User: A phenylalanine sits on a loop of my target, an anti-sigma factor antagonist from Amycolatopsis. How does this minibinder meet it?

Target: MENLRIRVEGSPAGKALILRVEGEVDALTLDRFARQLRQVLACAVAEGAVVLELQQVHFLSCAGAEVLAEAQRRFRELGVPVEVKASRAVLRALQVTGLSKLLSVPPVVA

Starting binder: SEEEIKGDIEAKLSYLEEVIERARRYRRRRLLRFVERKYREMKRLFAAGEYERVTEIFKKLRKYV

Advisor: The binder's first helix lies across that residue, F59, reaching the target's acidic E24 and D26 at one end and Q95 and V96 at the other. Its third helix meets the target's C62, E66, V96 and T97. All structures here are predicted, and every binding outcome is computed from them rather than measured.

User: Each mutant is compared with the parent, the best design so far. What does F58->I do in the third helix?

Advisor: Predicted affinity decreases sharply. The parent's F58 rests against the target's C62 and V96, whereas the mutant has no reliable placement. Isoleucine may be too small to replace the ring.

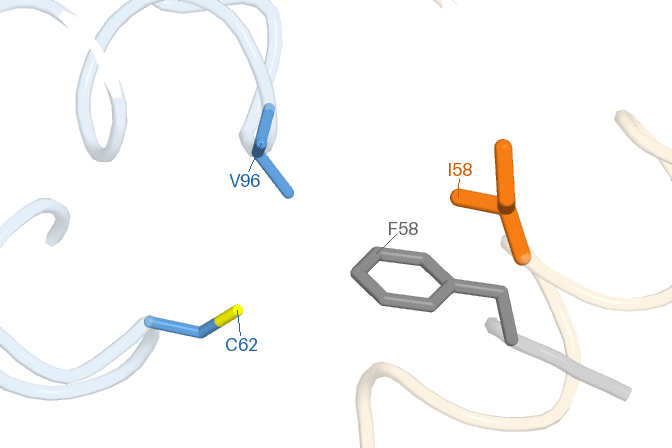
F58->I near the target's C62 and V96, with the old side chain gray, the new one orange and target residues blue. In every panel, a dashed line is a polar contact in that particular model; the text follows the consensus of the predictions, so the two can differ.

User: And R62->V, in the same helix?

Advisor: It is predicted to be neutral, so the parent stays. Arginine touches the target's C62 and T97 and forms a salt bridge with E66; valine only grazes C62 and E66. A new backbone hydrogen bond from the binder's V65 to C62 may compensate.

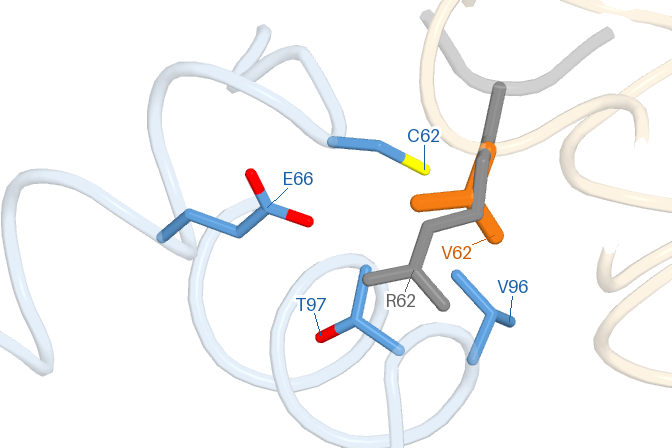
R62->V beside the target's C62, E66 and T97.

User: What about V65->H at the binder's tip?

Advisor: This is predicted to weaken binding. Valine brushes the target's F59, S61 and C62, and histidine brushes A27, S61 and C62. Such faint contacts leave the cause unclear.

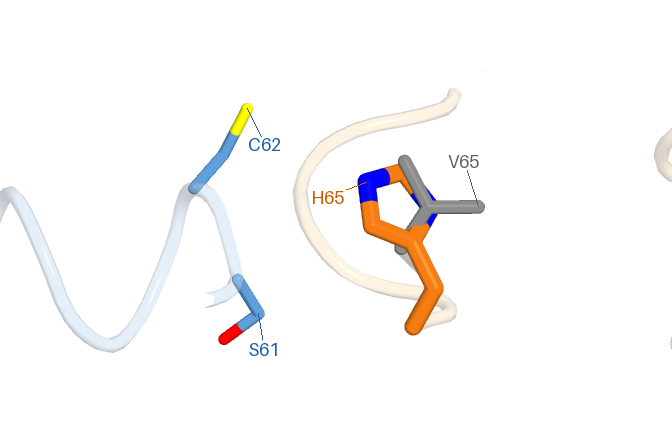
V65->H by the target's S61 and C62.

User: R28->Y, in a binder loop?

Advisor: The mutation is predicted to be strongly deleterious, leaving the binder's position uncertain. R28 has no stable contact with the target, so the interface offers no explanation.

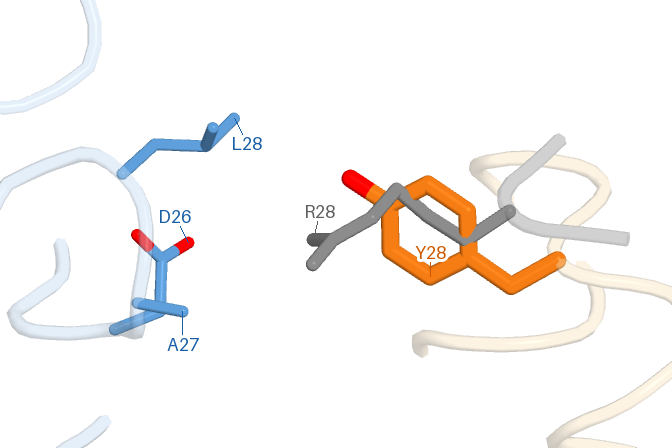
R28->Y near the target's D26, A27 and L28.

User: E18->A, in the first helix?

Advisor: Predicted affinity increases, and this mutant becomes the parent. Glutamate lies against the target's F59 and R92. Alanine keeps only F59, while the binder's R25 gains a salt bridge to E24. A small, uncharged group may suit the ring better.

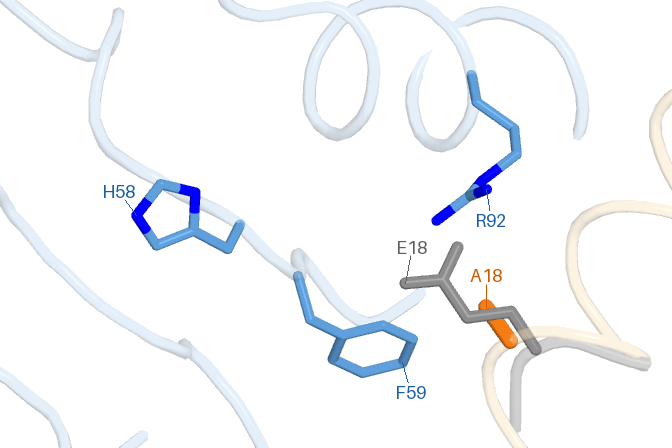
E18->A next to the target's F59 and R92.

User: How does R62->H fare?

Advisor: It is predicted to weaken binding. Histidine retains the target's C62 but loses T97 and the E66 salt bridge. Valine gives those up without a predicted cost, so their loss cannot be the whole reason.

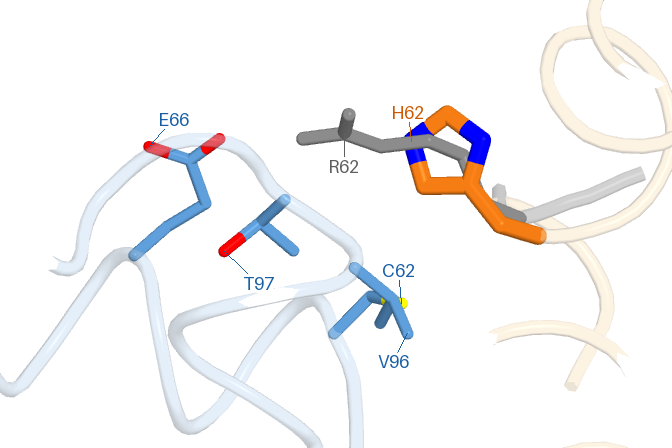
R62->H facing the target's C62, E66 and T97.

User: Y15->I, midway along the first helix?

Advisor: Predicted affinity decreases steeply. Tyrosine touches the target's F59, S61, C62, R92 and V96 and hydrogen-bonds to the C62 backbone. Isoleucine yields no dependable pose, suggesting that this spot prefers a flat ring.

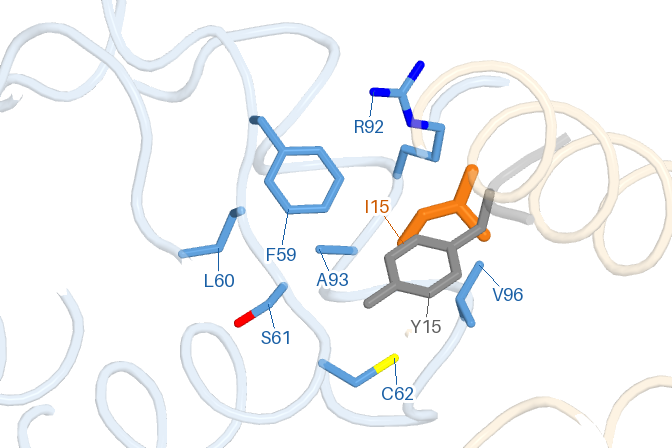
Y15->I among the target's F59, C62, R92 and V96.

User: And R62->N?

Advisor: The prediction is deleterious. Like histidine, asparagine keeps only the target's C62. Perhaps a short polar group there is shielded from water without finding a partner, a cost valine would avoid.

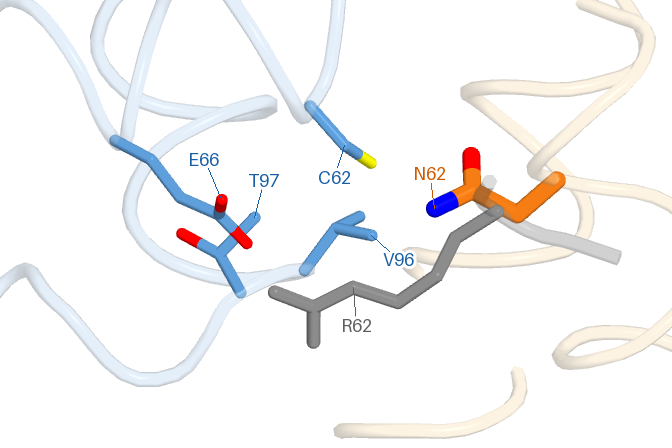
R62->N alongside the target's C62, E66 and T97.

User: What happens with R22->F in the first helix?

Advisor: It is predicted to weaken binding greatly, and the model cannot settle on a pose. Arginine lies against the target's F59 and forms salt bridges with E24 and D26, which a neutral ring cannot do.

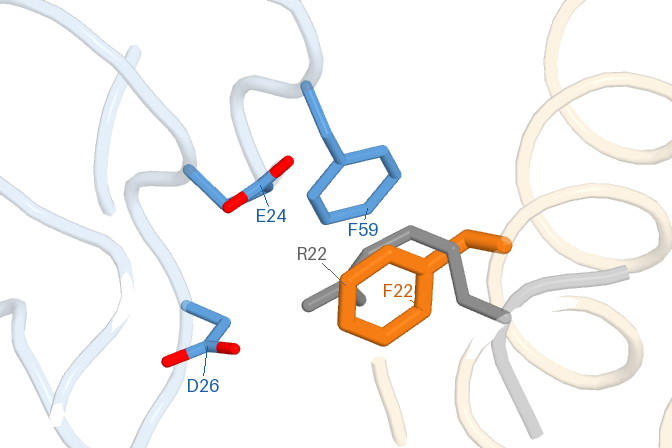
R22->F at the target's E24, D26 and F59.

User: D8->Y, earlier in that helix?

Advisor: Predicted affinity decreases by a wide margin. Aspartate skims the target's Q95 and tyrosine skims Q95 and V96, but the binder's A11 loses its contact with Q95. The bulky ring may push this end away.

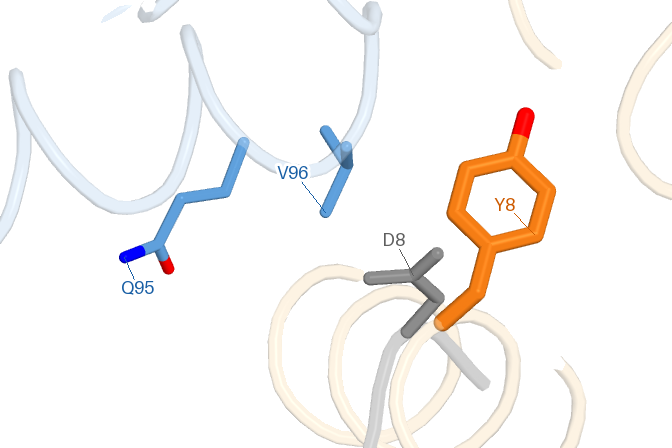
D8->Y near the target's Q95 and V96.

User: What of Y26->K, at the helix's other end?

Advisor: It is predicted to be deleterious. Tyrosine's hydrogen bond to the target's E24 becomes a salt bridge, yet the binder's A18 loses contact with F59. The added charge apparently does not repay the disturbed packing.

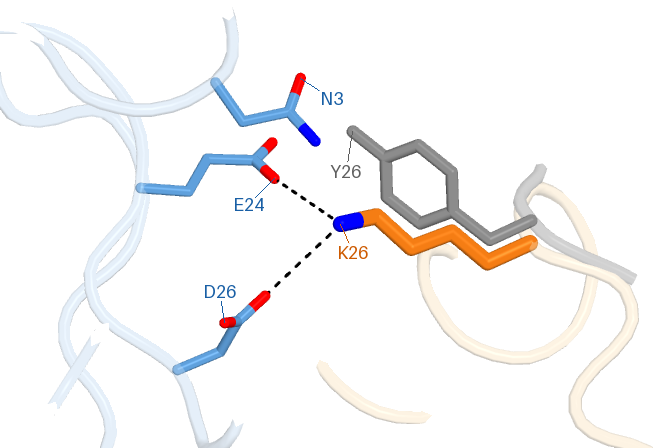
Y26->K by the target's N3, E24 and D26.

User: V65->I?

Advisor: Predicted affinity decreases. Isoleucine adds a glancing touch on the target's C62 to those on F59 and S61, while the binder's R22 packs less against E24. Since histidine also fares worse, larger residues may fit poorly here.

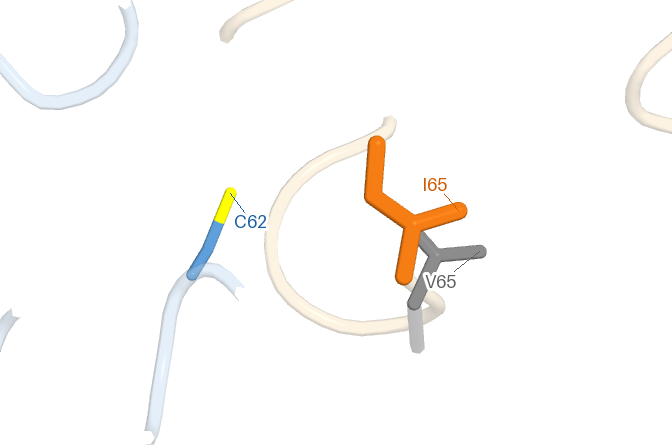
V65->I beside the target's C62.

User: How about R22->K?

Advisor: This is predicted to strengthen binding, and it is carried forward with A18. Lysine keeps both salt bridges, to the target's E24 and D26, and the contact with F59. The matching contacts do not reveal why it does better.

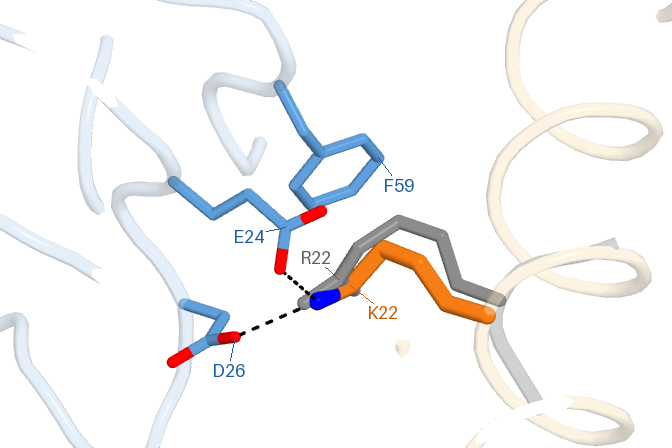
R22->K with the target's E24, D26 and F59.

User: And D8->L?

Advisor: Predicted affinity is essentially unchanged, so D8 stays. In this parent, aspartate hydrogen-bonds to the target's Q95, which leucine merely brushes. That bond seems dispensable.

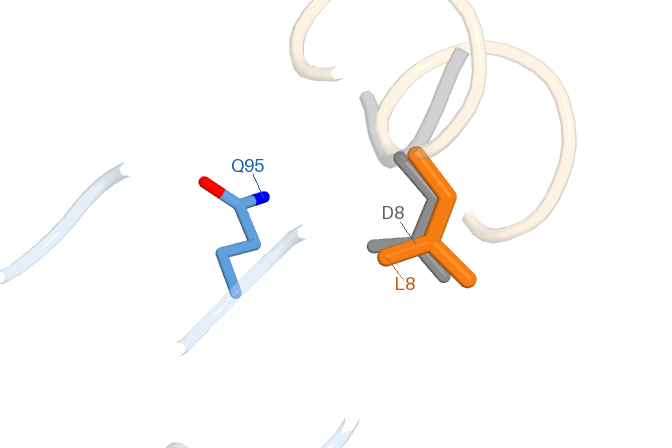
D8->L next to the target's Q95.

User: What does Y15->H do?

Advisor: It is predicted to be beneficial and joins A18 and K22 in the parent. Histidine keeps the target's F59, R92 and V96 but gives up S61 and C62, including the hydrogen bond. The binder's V65 now bonds to C62, backbone to backbone. A smaller ring may preserve the flat packing while making room for that bond.

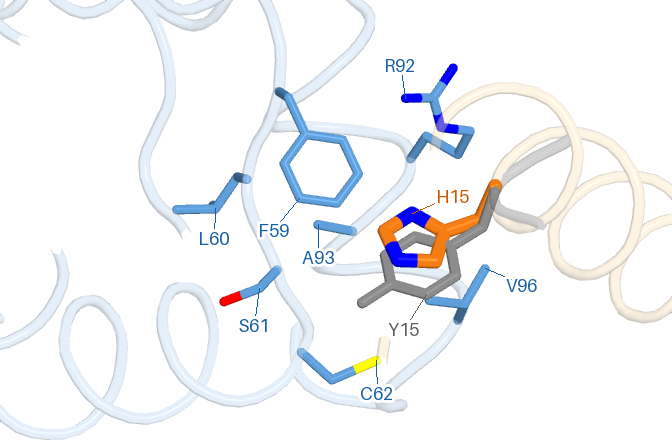
Y15->H amid the target's F59, C62, R92 and V96.

User: A18->G?

Advisor: Predicted affinity decreases. Alanine's methyl group sits against the target's F59, which glycine hardly reaches. Glycine also tends to destabilize helices.

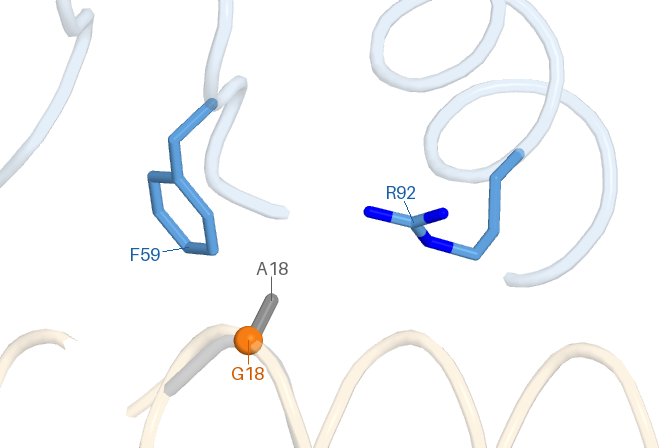
A18->G near the target's F59 and R92.

User: What about R62->V on the present parent?

Advisor: Again it is predicted to be neutral, and arginine stays. Valine loses the target's T97 and E66 and only grazes C62. No new contact compensates this time, suggesting that the salt bridge is optional.

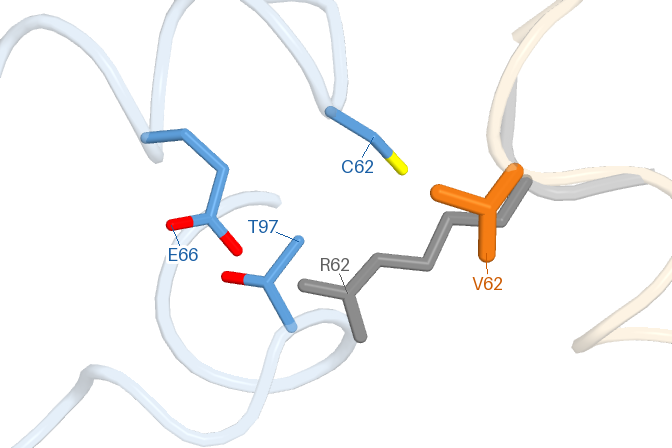
R62->V opposite the target's C62, E66 and T97.

User: K22->M?

Advisor: The mutation is predicted to weaken binding severely. Methionine touches the target's D26 and F59, but both salt bridges vanish, as does the binder's D8 bond to Q95. A new contact from the binder's R28 to the target's L28 does not make up for them. Methionine resembles lysine in shape, so charge is probably what matters.

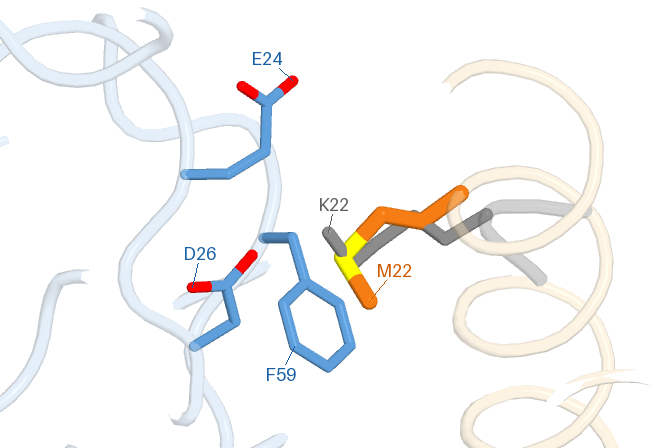
K22->M by the target's E24, D26 and F59.

User: And F58->I on this parent?

Advisor: Predicted affinity decreases sharply here too. Phenylalanine still covers the target's C62 and V96, and without it no credible pose emerges. The intervening mutations apparently leave the ring just as necessary.

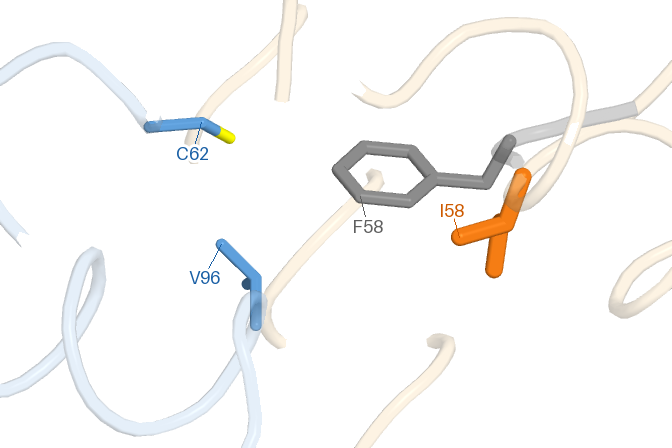
F58->I near the target's C62 and V96, with the mutant laid onto the earlier design's pose.

User: Which design comes out best?

Advisor: The one carrying E18->A, R22->K and Y15->H. Its predicted affinity is far above the starting binder's, and its interface is modelled with confidence.

Final binder: SEEEIKGDIEAKLSHLEAVIEKARRYRRRRLLRFVERKYREMKRLFAAGEYERVTEIFKKLRKYV

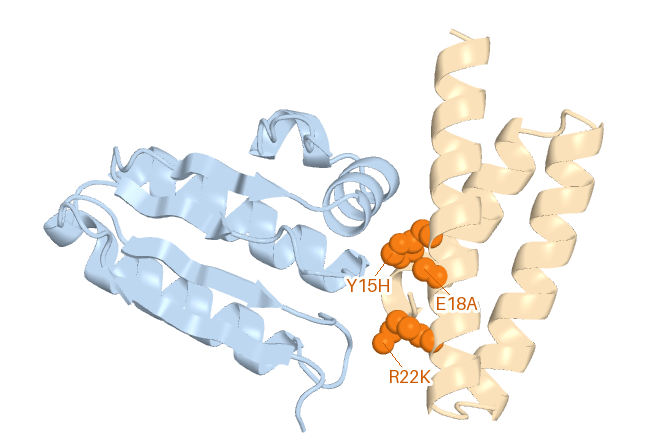
The whole final complex, with the target pale blue, the binder pale orange and side chains that differ from the start as orange spheres.

User: So what does this target want from a binder?

Advisor: The predictions favor flat rings at binder positions 15 and 58: histidine over tyrosine against the target's F59, R92 and V96, and phenylalanine against C62 and V96. Position 22 needs a positive charge for the target's E24 and D26, preferably lysine, with the binder's R25 and Y26 also engaging E24. Alanine at 18 suits the target's F59, and valine at 65 does best of the residues tried there. Binder position 62 accepts arginine or valine, and position 8 aspartate or leucine.

They disfavor isoleucine in place of either ring, uncharged residues at 22, glycine or glutamate at 18, lysine at 26, histidine or asparagine at 62, larger side chains at 65, and tyrosine at 8 or 28.